Substitutions in a minibinder against a pyridoxamine 5'-phosphate oxidase domain protein

The target was a putative pyridoxamine 5'-phosphate oxidase domain-containing protein from Hyphomicrobiales.

Target sequence: MLASEVAQLIEGQVMILVATRDESHRPMIGRGSGARHDRATGLVHVLVSQSQWPRTVAEARHGRAIATTFVQPDTYRSCQIKGIITESGPADEAASAWGRHYVQEQLSLMNRLGVTRLQLSSTLSDRDLVHISFRPTDIFDQTPGPGAGRRLEPMAEGGA

Starting binder sequence: MYKLKVFEEEEGSIVTVKVVVEDVETGEETVLAEAEVDLDSEDVDFDNDGFSHVLHNQVIVDLIVGGFEKGEEQVYELDEEELEELLAQIR

The predicted pose of the binder on its target:
């Protein structure tokens, strides 16, 4: 289960990087189109466009490792959450609407930050979303500075 | 006129994506950023040292991520103003 600060970070306006790997361990890295923490199950859910990131999605299989990195672009707060994929499949309409909202807000933020127009349209999409669910196993603070890469303290069991 | 090139190199178990700017008139090249992954790693991971200094720069991260996913050279043409905007983002 994620600490509430981590859950708020990944559900906010953050850049999301999603890494899977093939059978030869070659990384398949793409952008996520939204993430949420499900407190009832303890799972993390992330959306990835299959049409933009087909290799990443193809390797997102039950029992496979996944690494996700979340970066708040204006403050540089970031974390990495590693885990084991429990399920992956086409996003239903509710998840698709959630991903469209995320992408629209990210495009607006990135335009204000001066990101190139061509790069944005080629790497962040709300189309053909796949819903990947994983059980988090490790959480690392990636915020630049002396503590970068430090494992975050787990929440006490039964905490809120 | 400048060319922004994103390409992948592989040596042994290490895969590296580089972002390079070429000044077309002089042929001078400058490496702006790079990130690497060790294929022998037990976990899928971003190398903390390879990515941590660029995680705040969405343009560079998007270029590197695209390099890893596509696995082929990508070339973008930039005029001087576009290059200056890019460099301001990575300072």
């Amino acid at each position: 289960m994620l600490a509430s600060e981590v859950a708020q970070l990944i559900e906010g306006q953050v850049m999301i990087l999603v890494a899977t790997r093939d059978e030869s361990h070659r990384p398949m890295i793409g952008r996520g189109s939204g993430a949420r923490h499900d407190r009832a199950t303890g799972l993390v859910h992330v959306l990835v466009s299959q049409s933009q990131w087909p290799r990443t999605v193809a390797e997102a299989r039950h029992g496979r490792a996944i690494a996700t990195t979340f970066v708040q672009p204006d403050t540089y707060r970031s974390c990495q959450i590693k885990g084991i994929i429990t399920e992956s499949g086409p996003a239903d309409e509710a998840a698709s609407a959630w991903g469209r909202h995320y992408v629209q807000e990210q495009l607006s933020l990135m335009n204000r930050l001066g990101v190139t127009r061509l790069q944005l349209s080629s790497t962040l999409s709300d189309r053909d979303l796949v819903h990947i669910s994983f059980r988090p196993t490790d959480i690392f603070d990636q915020t630049p500075g002396p503590g970068a890469g430090r494992r975050l303290e787990p929440m006490a069991e039964g905490g809120a | 006129m400048y060319k922004l090139k994103v390409f992948e190199e592989e040596e042994g178990s290490i895969v590296t994506v580089k972002v390079v700017v070429e000044d077309v008139e002089t042929g001078e090249e400058t490496v702006l950023a790079e990130a690497e992954v060790d294929l022998d790693s037990e976990d899928v991971d971003f190398d903390n040292d390879g990515f941590s200094h660029v995680l705040h720069n969405q343009v560079i991260v998007d270029l590197i991520v695209g390099g890893f996913e596509k696995g082929e050279e990508q070339v973008y043409e930039l005029d001087e103003e576009e290059l200056e905007e890019l460099l301001a983002q990575i300072r």

All structures and binding outcomes described here are computed predictions, and none comes from an assay.

The first step combined F46I and H56L in the binder, and the pair was predicted to be a strongly affinity-reducing change. Both were loop residues, with F46 resting against target I29 and H56 against target Y76. With both flat rings exchanged for branched aliphatic groups, the binder could not be placed with confidence, though neither substitution could be blamed individually. The starting design remained the reference, the best so far and the base for the next step.

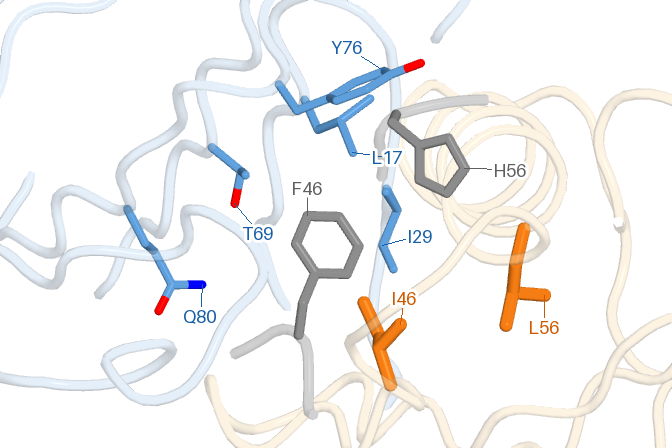
F46I and H56L overlaid on the earlier pose near target I29 and Y76, with old side chains gray, new ones orange and target residues blue. The close-ups each come from a single predicted structure, whose polar contacts are dashed; only those that persist from model to model count as bonds in the text.

Introducing N48Q and D62E greatly decreased predicted affinity. Binder loop residue N48 had only grazed target Q142, whereas D62, in the first helix, formed a salt bridge with target R31 and lay against T123. Each substitution kept its functional group and added just one methylene, yet no reliable binding mode emerged. The pair was dropped.

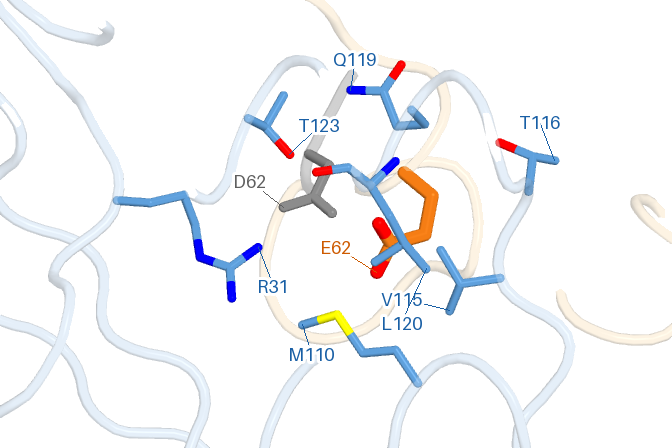
D62E overlaid on the earlier pose, with target R31, L120 and T123.

When Q58H went into the binder's first helix, modelled affinity fell sharply. The glutamine had nestled against target M15 and M110, and the histidine variant had no dependable placement. A rigid, polar aromatic ring may have suited those methionines poorly. The reference was unchanged.

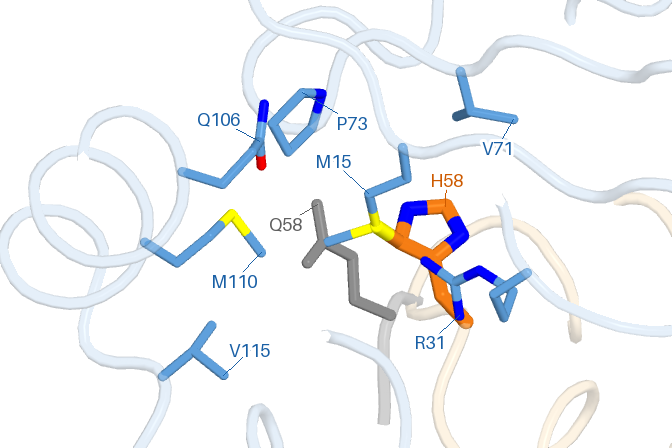
Q58H among target M15, R31, M110 and V115.

The variant with V44G and H56L was computed to be affinity-reducing and was set aside. Binder loop residue V44 had covered target A19, T20, R21 and A65. Glycine removes that side chain and loosens the backbone, but the resulting complex was uncertain, and this effect could not be separated from changing the histidine beside target Y76.

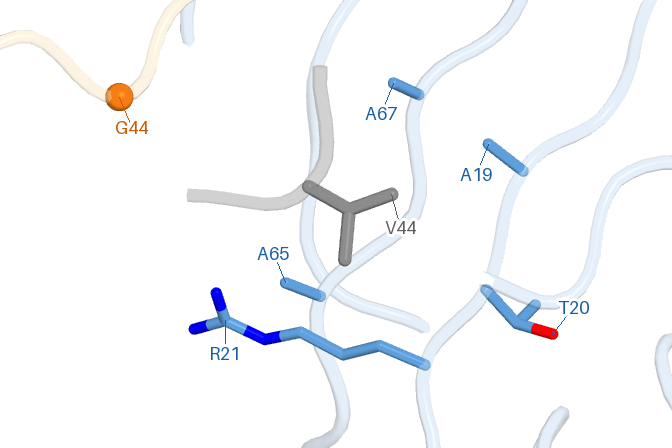
V44G overlaid on the earlier pose, near target A19, T20, R21 and A65.

Introducing V37F and Q58W decreased predicted affinity, and neither was kept. V37, on the binder's third strand, had touched target P27, while Q58 met the two target methionines. Large aromatic groups may have crowded either site, although there was no trustworthy pose in which to check.

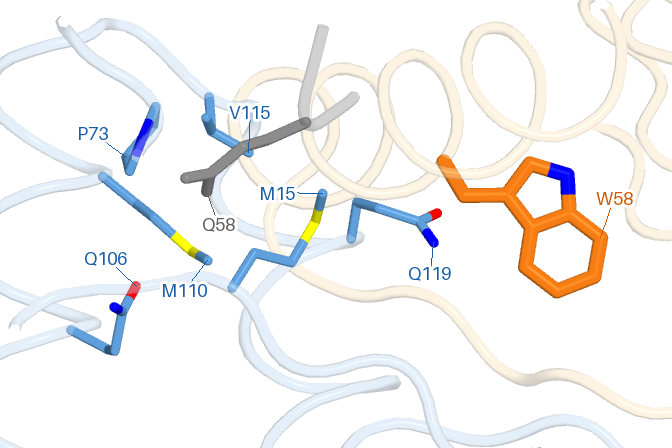
Q58W overlaid on the earlier pose, beside target M15, M110 and V115.

With H56M alone in the binder, expected affinity fell steeply, and the reference stood. The variant lacked a well-defined position on the target. Since nothing else had changed, this pointed to the histidine itself, whose ring or polar nitrogens apparently offered something near target Y76 that a flexible hydrophobic chain could not.

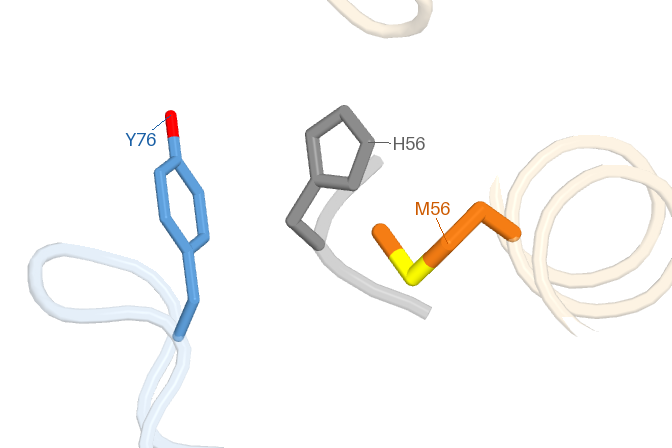
H56M overlaid on the earlier pose, next to target Y76.

The next step, N48F, was predicted to be an affinity-enhancing change. Where the asparagine had skimmed target Q142, the phenylalanine settled onto target I29. Binder F46 left I29 for target A19 and A67, and binder E69 lost a hydrogen bond to the backbone of target R55. A second aromatic ring probably let the loop cover more of the nonpolar surface on the target's strands. This variant became the reference.

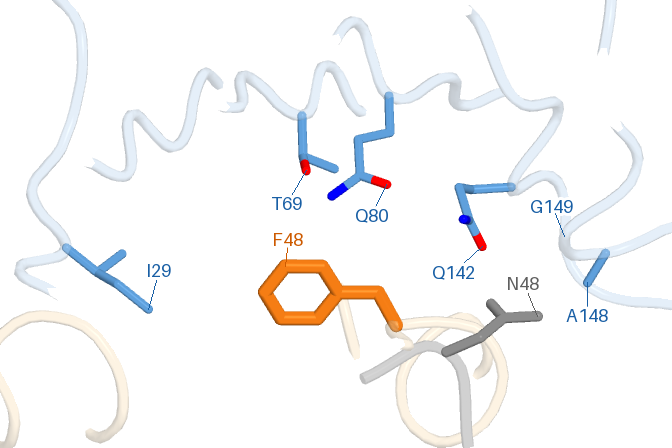
N48F with target I29, T69, Q80 and Q142.

Introducing S52Q and Q58P increased modelled affinity. Binder loop residue S52 had scarcely reached the target, but the longer glutamine hydrogen-bonded to target Q142 and lay against both it and A148. Binder Q58, which in this reference hydrogen-bonded to target R31, gave way to a proline seated against target M15, M110 and V115, plausibly a good match for a compact nonpolar ring. Binder V44 also gained a backbone hydrogen bond to target R21, and binder V65 a contact with target L17. Either substitution might have supplied the benefit, and both passed into the new reference alongside N48F.

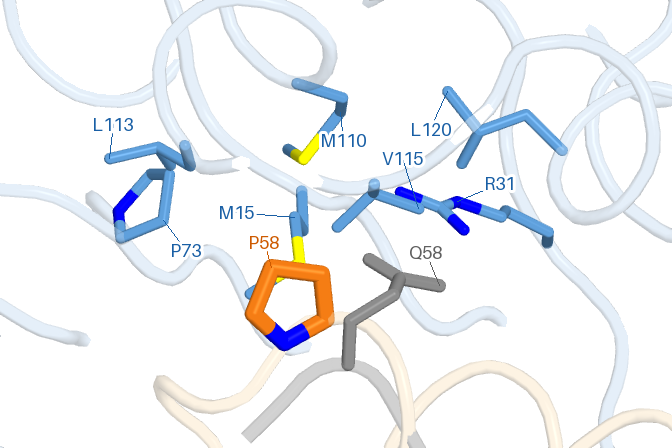
Q58P among target M15, R31, M110 and V115.

When D45K and Q52Y were put into the binder, predicted affinity dropped a long way. Loop residue D45 had formed a salt bridge with target K82, so lysine would bring like charges together, while tyrosine removed the amide that bonded to target Q142. Either could explain the absence of a convincing complex, and both were discarded.

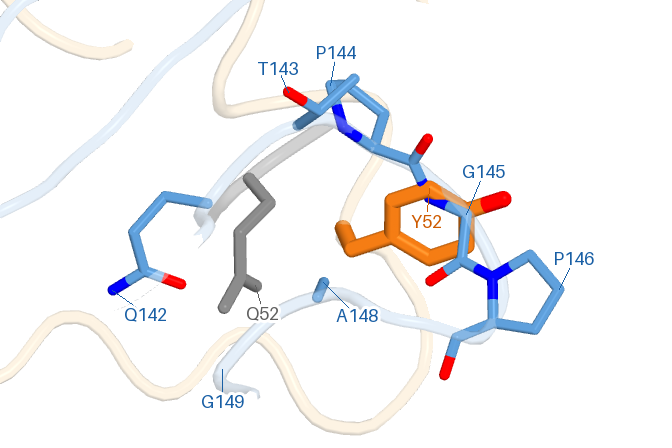
Q52Y overlaid on the earlier pose, near target Q142, P144 and A148.

D62I was computed to be roughly affinity-neutral. The binder's aspartate had made a salt bridge with target R31 and a hydrogen bond to T123. Isoleucine gave up both but leaned on target Q119 and T123, and binder F48 picked up target T69. New packing may have offset the lost polar interactions, suggesting that the salt bridge was dispensable. The reference kept D62.

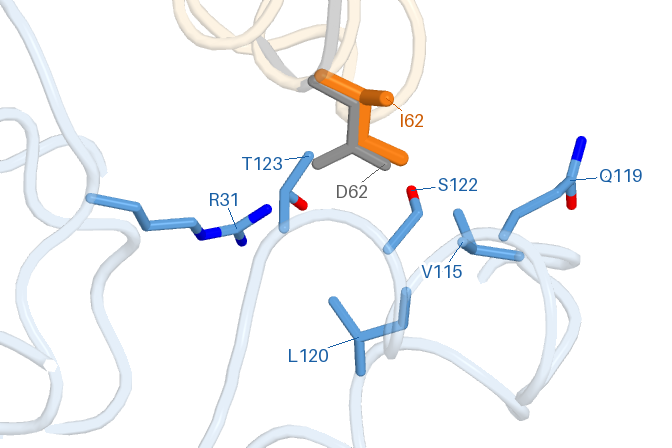
D62I with target R31, Q119 and T123.

Introducing F46D greatly decreased expected affinity, and it was not retained. In this reference, F46 only brushed target R21, P27 and I29, and the aspartate made no persistent contact. Binder V44 lost its backbone hydrogen bond to target R21, and binder Q52 its contact with target A148. Gains elsewhere, including a salt bridge from binder D47 to target R21, did not compensate. Perhaps the phenylalanine helped shape an already acidic loop that tolerated another charge badly.

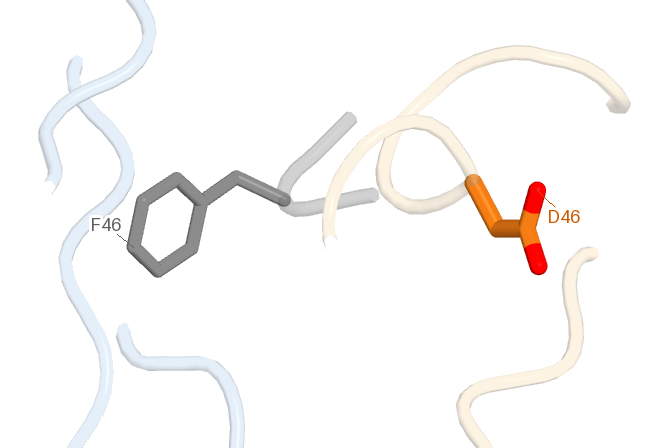
F46D with the old binder overlaid on the new pose, and no target residue close enough to draw.

When H56L went in by itself, modelled affinity fell heavily. Leucine still touched target Y76, but the binder shifted. Its V44 and V65 found new nonpolar contacts, while Q52 lost both its hydrogen bond and its packing with target Q142, and V44 lost its backbone bond to target R21. Histidine therefore seemed to help set the binder's overall position, and it stayed.

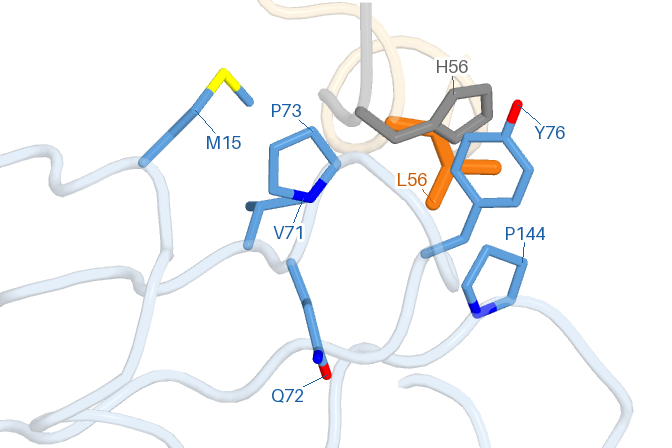
H56L beside target P73, Y76 and P144.

Together, the loop substitutions S41T and F46M were predicted to be strongly affinity-reducing. Both original residues had made only glancing contacts, and locally the replacements looked reasonable: T41 made a backbone hydrogen bond to target R21, M46 reached target I29, and binder D43 formed a salt bridge with target K82. However, the backbone bonds from binder L39 to target H25 and binder V44 to target R21 disappeared, as did the contact of binder Q52 with target A148. The rearrangement may have cost more than it returned, and the reference was unchanged.

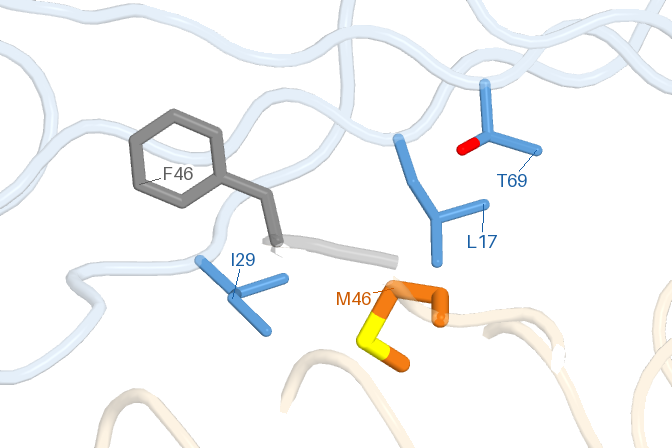
F46M with the old binder overlaid on the new pose, near target L17, I29 and T69.

Introducing Q89I into the binder's second helix sharply decreased computed affinity. Glutamine and isoleucine alike made only marginal contact with target Y76, so the contacts did not explain the result. Q89 was retained.

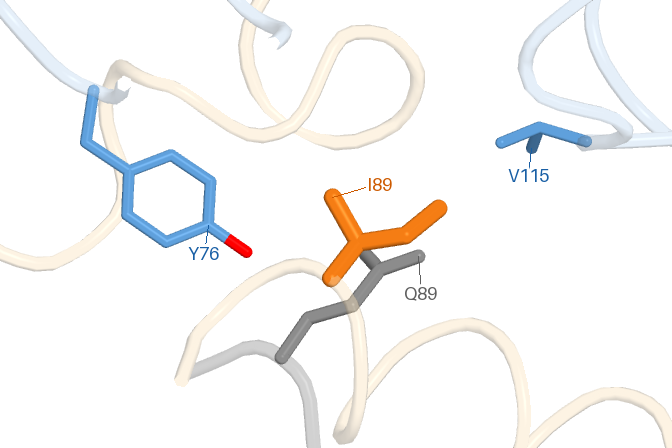
Q89I with target Y76 and V115.

When D49N and G66Q were put into the binder, predicted affinity rose. In the loop, N49 stayed at the fringe of target Q142, as the aspartate had, and also grazed G149. In the first helix, G66 had hardly met target W53, whereas glutamine extended to rest on target T123. The added packing, better helix propensity or reduced negative charge could each have helped, but the two substitutions were not tried separately. Both entered the reference.

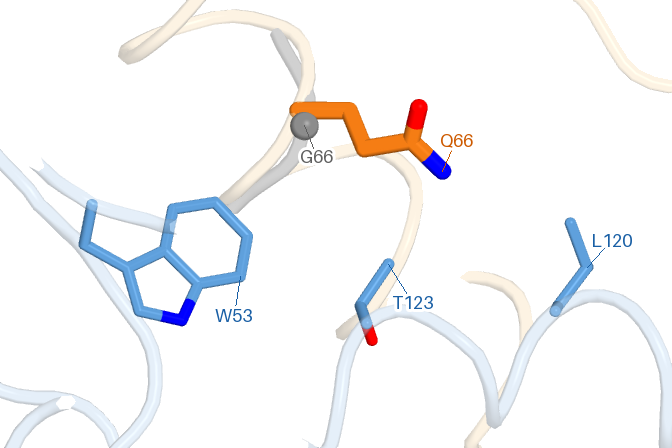
G66Q near target W53, L120 and T123.

Q89V was modelled as an affinity-reducing change and was left out. Like the glutamine, valine only skirted target Y76, so again the interface offered no explanation. Valine and isoleucine are both beta-branched, and might have been less comfortable in the binder's helix.

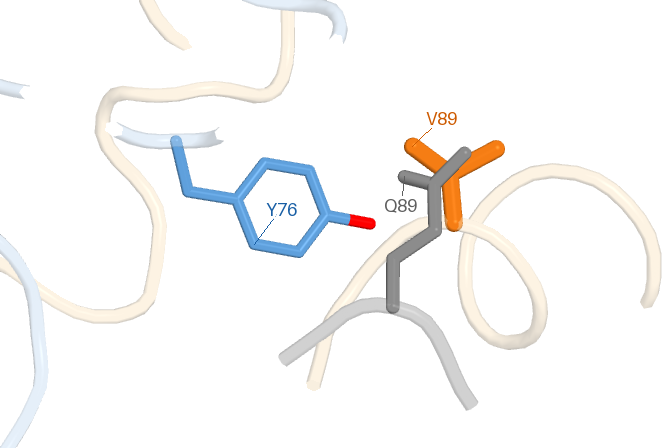
Q89V next to target Y76.

Introducing H53Y decreased predicted affinity. This binder loop histidine had lightly touched target P144, while tyrosine lay against that proline and hydrogen-bonded to the backbone of target G145. These apparently useful contacts did not account for the decline, and the reference kept H53.

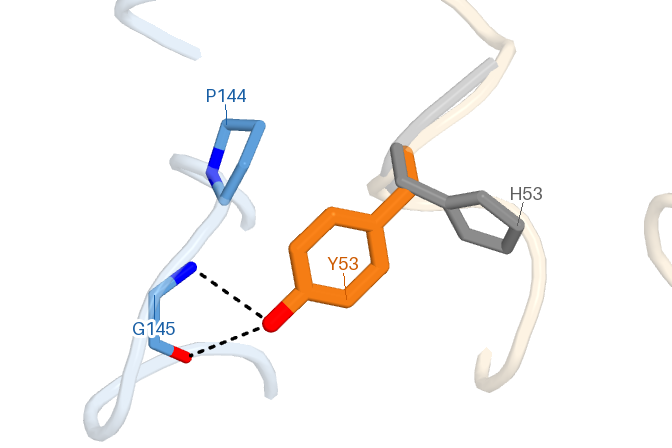
H53Y beside target P144 and G145.

The best design overall carried N48F, D49N, S52Q, Q58P and G66Q. It was predicted to bind far better than the starting design, with a confidently modelled interface.

Final binder sequence: MYKLKVFEEEEGSIVTVKVVVEDVETGEETVLAEAEVDLDSEDVDFDFNGFQHVLHNPVIVDLIVQGFEKGEEQVYELDEEELEELLAQIR

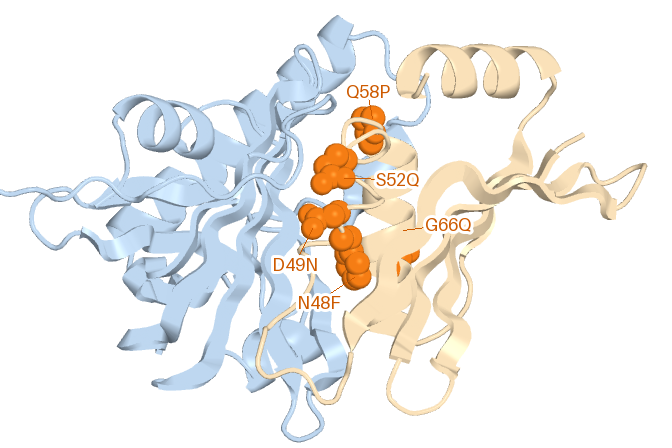
The whole final complex, with the target pale blue, the binder pale orange and side chains that differ from the start as orange spheres.

For this target, the predictions favored nonpolar coverage of its strands, bordered by polar contacts. In the binder's long loop, that meant phenylalanines at 46 and 48 against target I29, histidine at 56 beside target Y76, glutamine at 52 reaching target Q142, and an acidic residue at 45 facing target K82. In the first helix, it meant compact nonpolar side chains: P58 against target M15, M110 and V115, and V61 and V65 over target L17. Binder 62 accepted aspartate or isoleucine next to target T123, which binder Q66 also contacted. The support for N49, Q52, P58 and Q66 came only from paired substitutions.

Around this center, the favored design kept a salt bridge from binder E10 to target R26, backbone hydrogen bonds from the loop to target R21 and H25, binder V37 and F68 against target P27, and binder E69 against target W53 and R55, although none of these was probed alone. The predictions disfavored replacing binder H56 or F46, aromatic rings at 58, beta-branched residues at 89 and tyrosine at 53. They also argued against judging a substitution by its new contacts alone, especially when the loop's existing hydrogen bonds were lost in exchange.